The starting design was a nanobody modelled against YoeB, a putative mRNA interferase from Pseudomonadota. All structures here were predicted, and every effect on binding was inferred from those models, not measured.

Target sequence: MRILKLTTNAKQELANWKQTNIKRYNKIKRMLEQICMTPKIGIGKPEALKYEWTGYWSRRIDRENRLVYRFDDNYIYLVQAKGHYPNPPDKSVM

Starting nanobody: QVQLVESGGGLVQAEGSLRLSCLVSGDDFDIYTLGWYRQAPGKQREFVARIFLAGRTEYADSVRGRFTISKDNSKKTLYLQMGSLQPEDTAVYYCRLATFGDYWGQGTQVTVSS

In silico complex, binder last:
Amino acid sequence: MRILKLTTNAKQELANWKQTNIKRYNKIKRMLEQICMTPKIGIGKPEALKYEWTGYWSRRIDRENRLVYRFDDNYIYLVQAKGHYPNPPDKSVM
Amino acid sequence: QVQLVESGGGLVQAEGSLRLSCLVSGDDFDIYTLGWYRQAPGKQREFVARIFLAGRTEYADSVRGRFTISKDNSKKTLYLQMGSLQPEDTAVYYCRLATFGDYWGQGTQVTVSS
Repeated sequence: MRILKLTTNAKQELANWKQTNIKRYNKIKRMLEQICMTPKIGIGKPEALKYEWTGYWSRRIDRENRLVYRFDDNYIYLVQAKGHYPNPPDKSVM
Repeated sequence: QVQLVESGGGLVQAEGSLRLSCLVSGDDFDIYTLGWYRQAPGKQREFVARIFLAGRTEYADSVRGRFTISKDNSKKTLYLQMGSLQPEDTAVYYCRLATFGDYWGQGTQVTVSS
């Protein structure tokens, strides 16, 4: 299994889920664990993103919220755990 | 900064049991992959067990069925329950927190006498 790595943004969004919606937080943890096993296959309608998000993938948490991540052979890099994907991350910081 | 402190090691007779603990300080505990590794004298450090953020576990073949990894998010503590201990389990046991950087404890000695 790949190891999960979090951006500061993703970590803050997960902390917010834990504080405001524990049931959804626990679902998200199960989804992330599946992503670490099979990043392209599983629950939440895995989708390779395009345009500014090329190289990233998404999973649907619910109608309004997505997990957004990229991966290599060793790691899952989670960059978003709440909302839709309004803007890509700044590549110069990544 | 994250710190890990192992405890619960000691001397135990073969077929005995021990419970190791690893207290994690300095950050939120439940979003990380946590694990136990061990190093016997003259050998390389080897994987023992790990637990993922939603509770899935993995074990080395040599310990499957004898050891149980668990965690308590409220106490920020990782556990290893070791049963049916054999002399070959003698080692220093380390806890690991996997993140961008790897964090390791200082280790706790487990010695199993025949």

Residues are numbered sequentially along each chain, not by an antibody scheme. The binder's CDR1 faced a basic, helical patch of the target: Asp27 paired with Lys11, Asp28 with Lys18, and Asp30 with Lys18 and Lys29, while Ile31 rested on target Leu6. CDR2, from Phe52 to Arg56, gathered around target Glu33, and Phe100 in CDR3 lay against Lys5 in the target's N-terminal strand. Each variant was compared with the reference, the best design up to that point, which at first was this one.

Asp28→Trp yielded a binder predicted to grip the target less firmly than the reference. Asp28 had formed a salt bridge with target Lys18, and the tryptophan variant could not be placed with confidence. Exchanging a small acid for a bulky indole may have been too disruptive, but the model could not show how.

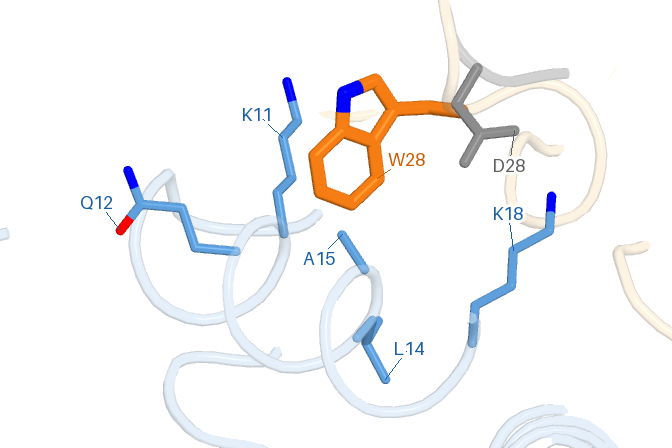
Asp28→Trp near target Lys11, Leu14 and Lys18, with the old side chain in gray, the new one in orange and target residues in blue. Throughout, dashed lines are the polar contacts of just the one model drawn; the description keeps to bonds found in a majority of the models.

The complex bearing Asp30→Tyr was predicted to be far looser. Asp30 had bridged target Lys18 and Lys29 and hydrogen-bonded to Tyr25, whereas the variant found no reliable binding position. A neutral ring cannot balance those lysines, which suggested that this site depended on a carboxylate.

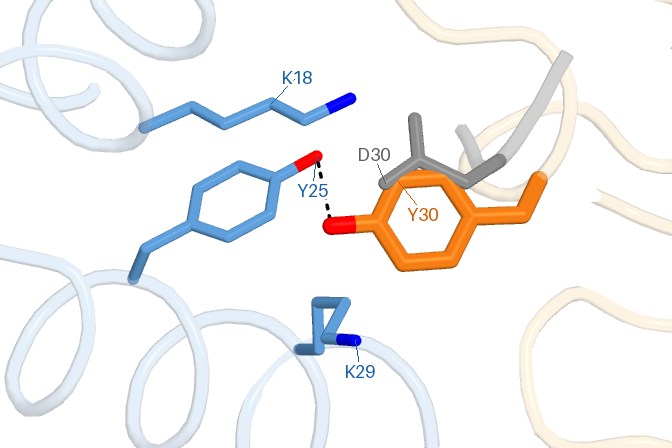
Asp30→Tyr with target Lys18, Tyr25 and Lys29.

The variant combining Ala54→Asn and Arg56→Gly, modelled with the target, seemed no different as a binder. Ala54 had touched target Arg30 and Glu33 and made a backbone hydrogen bond to Glu33; the asparagine simply lay against Met1 and Glu33. Gly56 kept none of the arginine's contacts with Met1, Glu33 and Met37. This end of CDR2 apparently had contacts to spare.

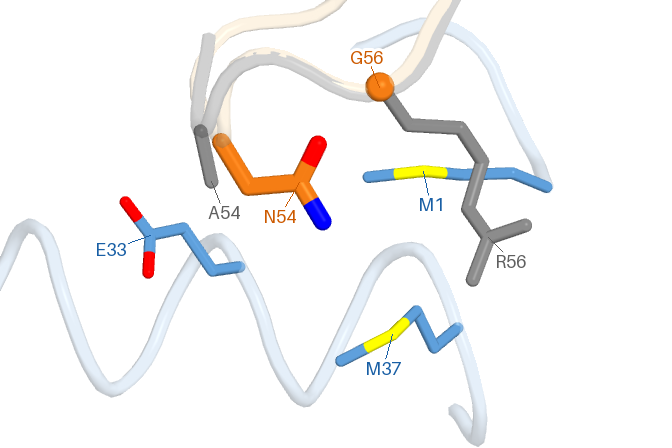
Ala54→Asn and Arg56→Gly with target Met1, Glu33 and Met37, the old binder superimposed on the new pose.

With Asp30→Glu, predicted binding was about the same. Glutamate preserved the salt bridges to target Lys18 and Lys29 and the hydrogen bond to Tyr25, and it also leaned on that tyrosine. Charge seemed to matter more here than exact length.

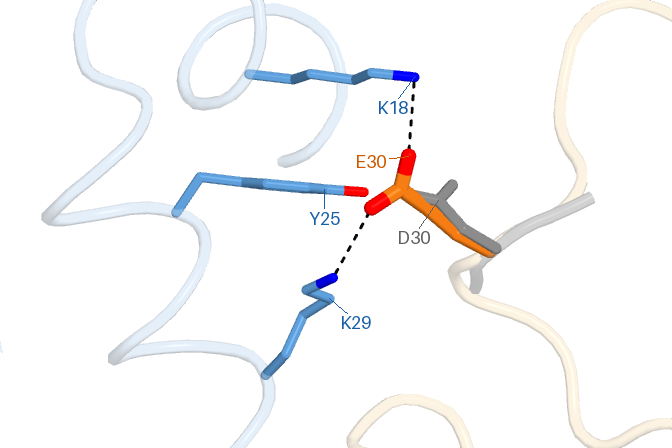
Asp30→Glu with target Lys18, Tyr25 and Lys29.

Phe52→Ser gave a binder expected to hold the target just as firmly. The ring had covered target Met1 and Glu33; serine still touched Met1 and offered Glu33 a hydrogen bond. Binder Arg50 also reached Met1 and Arg56 formed a salt bridge with Glu33, while Ala54 lost contacts. Polar interactions seemed able to stand in for the ring.

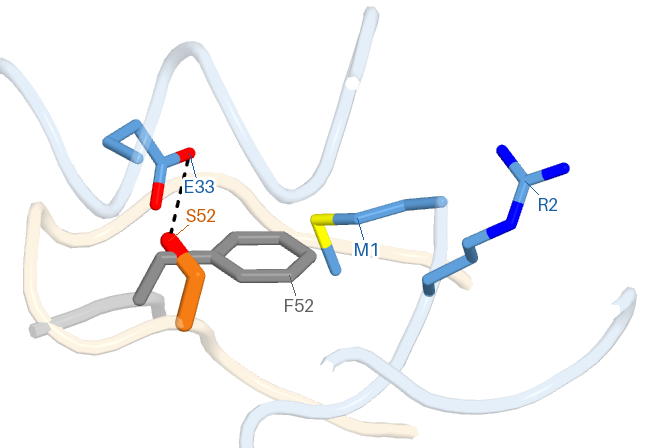
Phe52→Ser with target Met1, Arg2 and Glu33.

The modelled complex with Ile31→Ser was probably looser than the reference. Isoleucine had made a nonpolar contact with target Leu6, and with serine the binder's placement became uncertain. A small hydroxyl side chain was plausibly a poor partner for that hydrophobic surface.

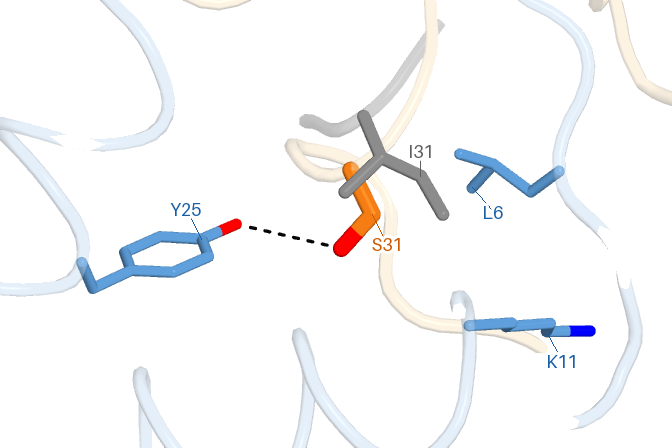
Ile31→Ser with target Leu6, Lys11 and Tyr25.

The variant carrying Asp28→Phe and Phe100→Tyr appeared equivalent to the reference in the model. Phe28 traded the salt bridge with target Lys18 for packing against Lys11, Leu14 and Ala15, and Tyr100 kept the Lys5 contact while adding Leu6 and Tyr77. Binder Asp27 lost its pairing with Lys11. New packing may have offset the lost charges, so the earlier tryptophan result could not be put down simply to removing an acid.

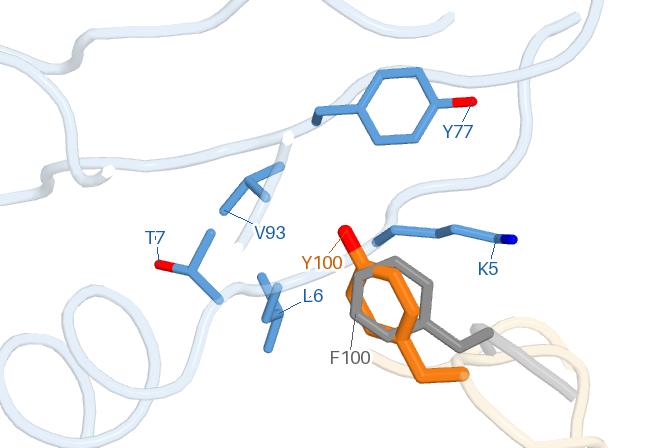
Phe100→Tyr with target Lys5, Leu6, Thr7 and Tyr77.

Leu34→Met left predicted binding essentially unchanged. Neither side chain made a lasting contact with the target, so this conservative exchange had little to act on.

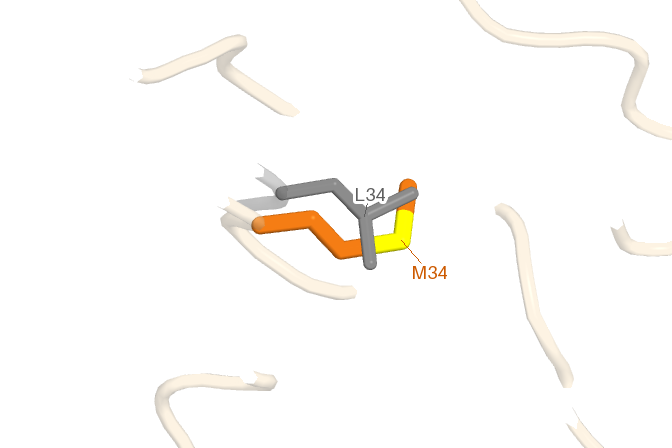
Leu34→Met, with no target residue near enough to be drawn.

Tyr32→Leu with Phe52→Leu produced a binder predicted to hold on less firmly. Tyr32 had only grazed target Lys11, Phe52 had lain against Met1 and Glu33, and no dependable pose emerged without them. The tolerance of serine at 52 cast some suspicion on the change at 32, but neither leucine was tested alone.

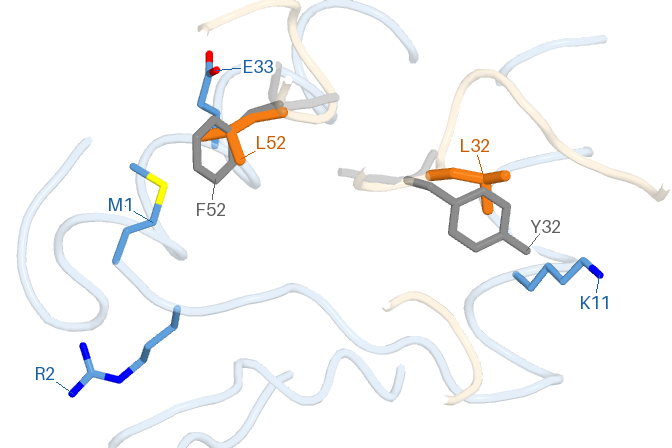
Tyr32→Leu and Phe52→Leu with target Met1, Arg2, Lys11 and Glu33.

The complex bearing Ala98→Leu was computed to be far tighter, and this variant became the reference. Alanine had scarcely reached target Ile3; leucine packed against it and made a backbone hydrogen bond to Lys5. The longer nonpolar side chain probably helped seat CDR3 on the target's strand. Other loops adjusted as well: Phe52 moved from target Glu33 to Ile3, Ile31 from Leu6 to Lys29, and Asp27 exchanged its Lys11 salt bridge for a backbone hydrogen bond to Lys18.

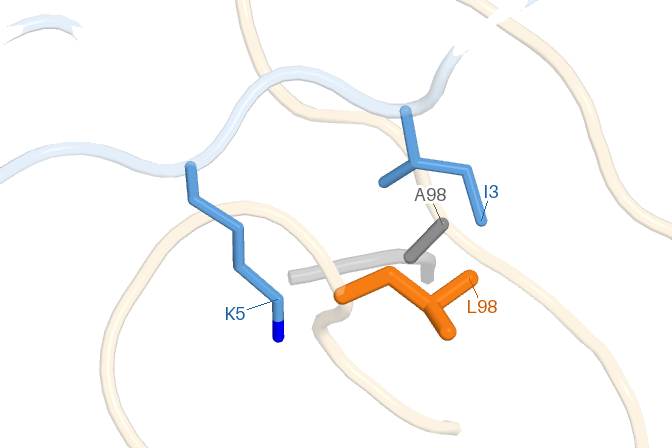
Ala98→Leu with target Ile3 and Lys5.

Modelled on this Leu98 reference, the variant with Ile31→Val and Thr33→Ile seemed a much weaker binder. Ile31 had rested on target Lys29 and Thr33 on Ile3, but the new pair gave no trustworthy pose. Shortening one side chain while enlarging the other may have spoiled the fit, though their effects could not be separated.

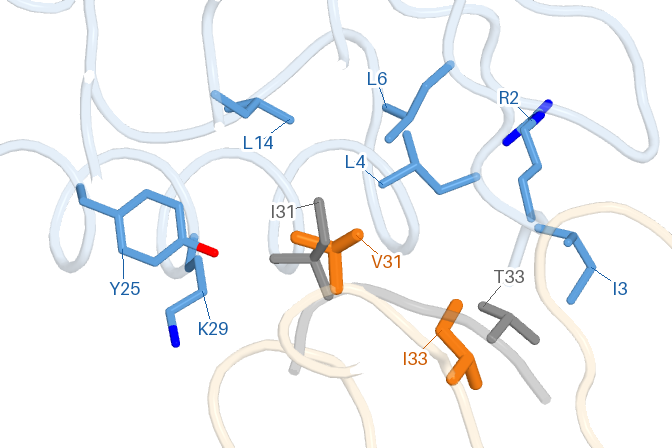
Ile31→Val and Thr33→Ile with target Ile3, Leu6, Tyr25 and Lys29.

With Asp27→Thr and Gly101→Arg, predicted binding was far worse. Asp27's backbone hydrogen bond to target Lys18 disappeared, and Arg101 made no stable contact where glycine had brushed Lys5. The binder shifted, losing the salt bridge then linking its Asp28 to target Lys11. Both substitutions made it more positive opposite a lysine-rich surface, a plausible shared cause.

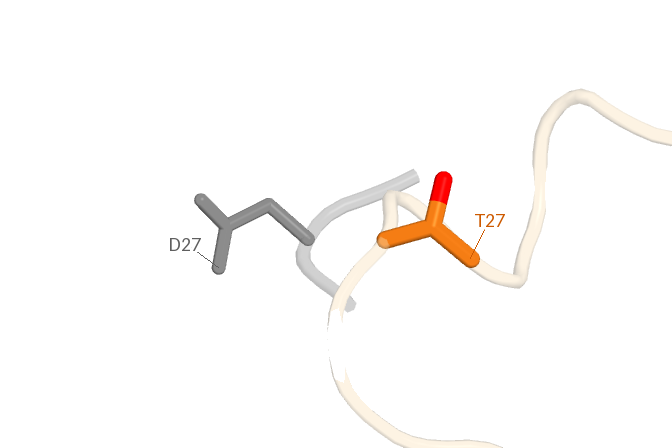
Asp27→Thr, with the old binder superimposed on the new pose and no target residue close enough to show.

Ile31→Leu yielded a binder expected to grip much less firmly than the reference. Leucine kept the contact with target Lys29 and added Leu14 and Tyr25, but binder Thr33 and Phe52 both left Ile3, and Asp27 lost its bond to Lys18. In this pose, accommodating the differently branched side chain seemed to cost more elsewhere than it gained locally.

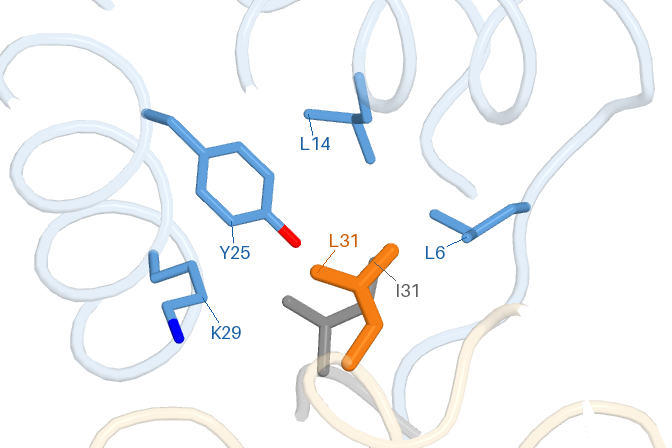
Ile31→Leu with target Leu6, Leu14, Tyr25 and Lys29.

The complex with Thr99→Phe was predicted to be far looser. Threonine had packed against target Leu4 and Leu6, hydrogen-bonded to the Leu4 backbone and paired its own backbone with that of Leu6. Phenylalanine retained only the packing on Leu6. The ring apparently broke CDR3's hydrogen bonding to the strand, with nothing in this variant to replace it.

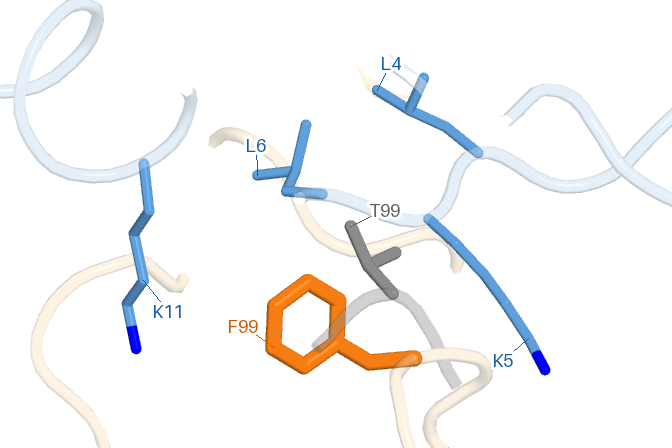
Thr99→Phe with target Leu4, Lys5, Leu6 and Lys11.

The variant pairing Thr99→Phe with Phe100→Asp seemed a stronger binder in the model and became the reference. The pose shifted, and Phe99, though still without threonine's hydrogen bonds, packed against both target Leu4 and Leu6. Where Phe100 had touched Leu6 and Lys11, Asp100 formed a salt bridge with Lys5 and a backbone-to-backbone hydrogen bond with Leu4. Binder Asp30 exchanged its Lys29 salt bridge for a backbone hydrogen bond. Comparison with Phe99 alone showed that Asp100 reversed the outcome, probably by anchoring the loop to the strand in a new way. Asp100 was not tested without Phe99.

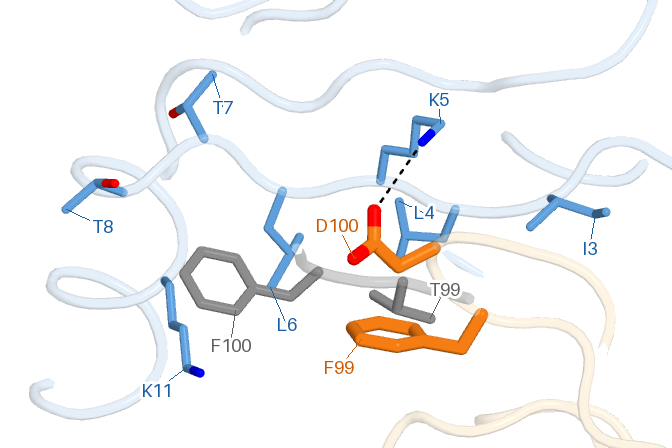
Thr99→Phe and Phe100→Asp with target Ile3, Leu4, Lys5, Leu6 and Lys11.

Ile31→Leu, now made alongside Leu98, Phe99 and Asp100, improved predicted binding and was carried forward. Like isoleucine, leucine lay against target Lys29. Binder Leu53 lost its contact with that lysine, and framework Lys71 came close to it despite their like charges, so the contacts did not explain the gain. The shifted pose may have suited a side chain that the previous one had not.

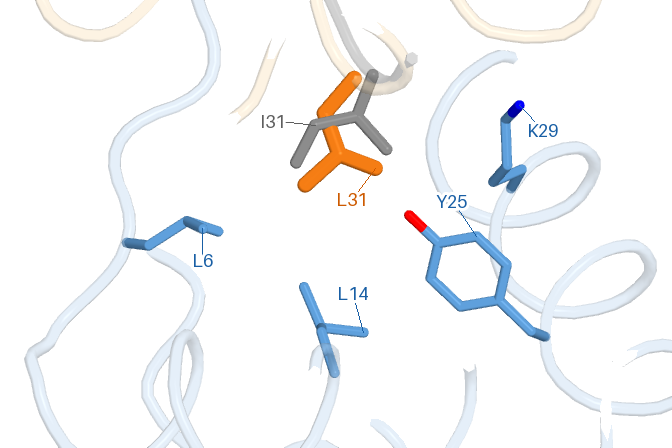
Ile31→Leu in the Phe99 and Asp100 background, with target Leu6, Leu14, Tyr25 and Lys29.

Asp30→Glu gave a binder predicted to grip just as firmly as this Leu31 reference. Glutamate kept the salt bridge with target Lys18 and the hydrogen bond to Tyr25, though not the packing against that ring. It replaced the backbone hydrogen bond to Lys29 with a salt bridge. The two acids again seemed interchangeable, and Asp30 stayed.

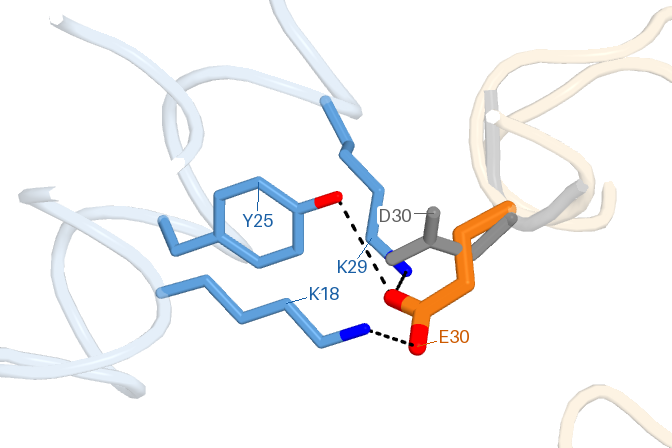
Asp30→Glu in the Leu31 background, with target Lys18, Tyr25 and Lys29.

The modelled complex with Phe52→Tyr was probably no different from the reference. Both rings lay against target Met1, Glu33 and Met37, and the added hydroxyl found no new partner. Phe52 was retained.

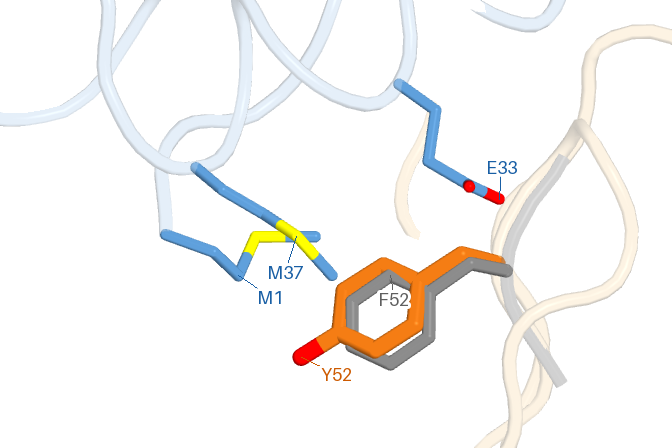
Phe52→Tyr with target Met1, Glu33 and Met37.

The best design overall carried Ile31→Leu, Ala98→Leu, Thr99→Phe and Phe100→Asp. It was predicted to bind far better than the starting design, with a confidently modelled interface.

Final nanobody: QVQLVESGGGLVQAEGSLRLSCLVSGDDFDLYTLGWYRQAPGKQREFVARIFLAGRTEYADSVRGRFTISKDNSKKTLYLQMGSLQPEDTAVYYCRLLFDGDYWGQGTQVTVSS

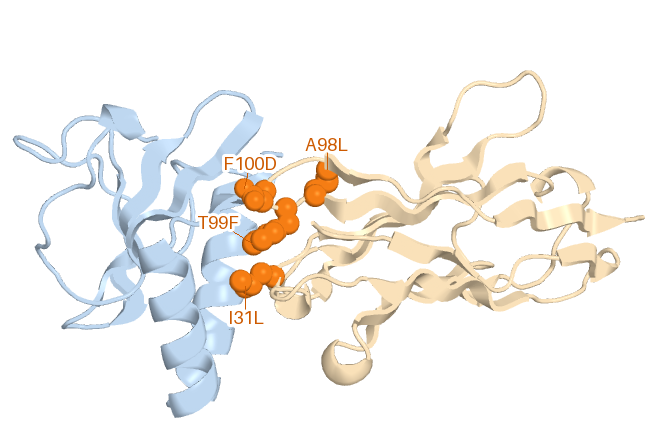
The final complex, with the target in pale blue, the binder in pale orange and side chains that differ from the start as orange spheres.

The predictions favored a binder that engaged both the target's N-terminal strand and its helical lysines. On the strand, they favored leucine at binder position 98 against target Met1 and Ile3, and backbone hydrogen bonding from CDR3. The best arrangement put Phe99 over Leu4 and Leu6, with Asp100 bonded to the Leu4 backbone and paired with Lys5. On the helices, they favored an acid of either length at 30, facing Lys18 and Tyr25, and a large aliphatic residue at 31 against Lys29, with the choice of isoleucine or leucine depending on the CDR3 arrangement. Asp28 paired with target Lys11 in the final model, though phenylalanine there had been tolerated alongside Tyr100. CDR2 covered target Glu33 and Met37 and was more permissive, accepting serine or tyrosine at 52.

The models argued against tryptophan at 28, tyrosine at 30, serine at 31 and Phe99 without Asp100. They also disfavored the pairs Leu32 with Leu52, Val31 with Ile33, and Thr27 with Arg101, the last a likely warning against adding positive charge opposite this basic surface. Substitutions at 31 and 99 changed their predicted effect with the rest of the design, so both would need reassessing whenever the pose moved.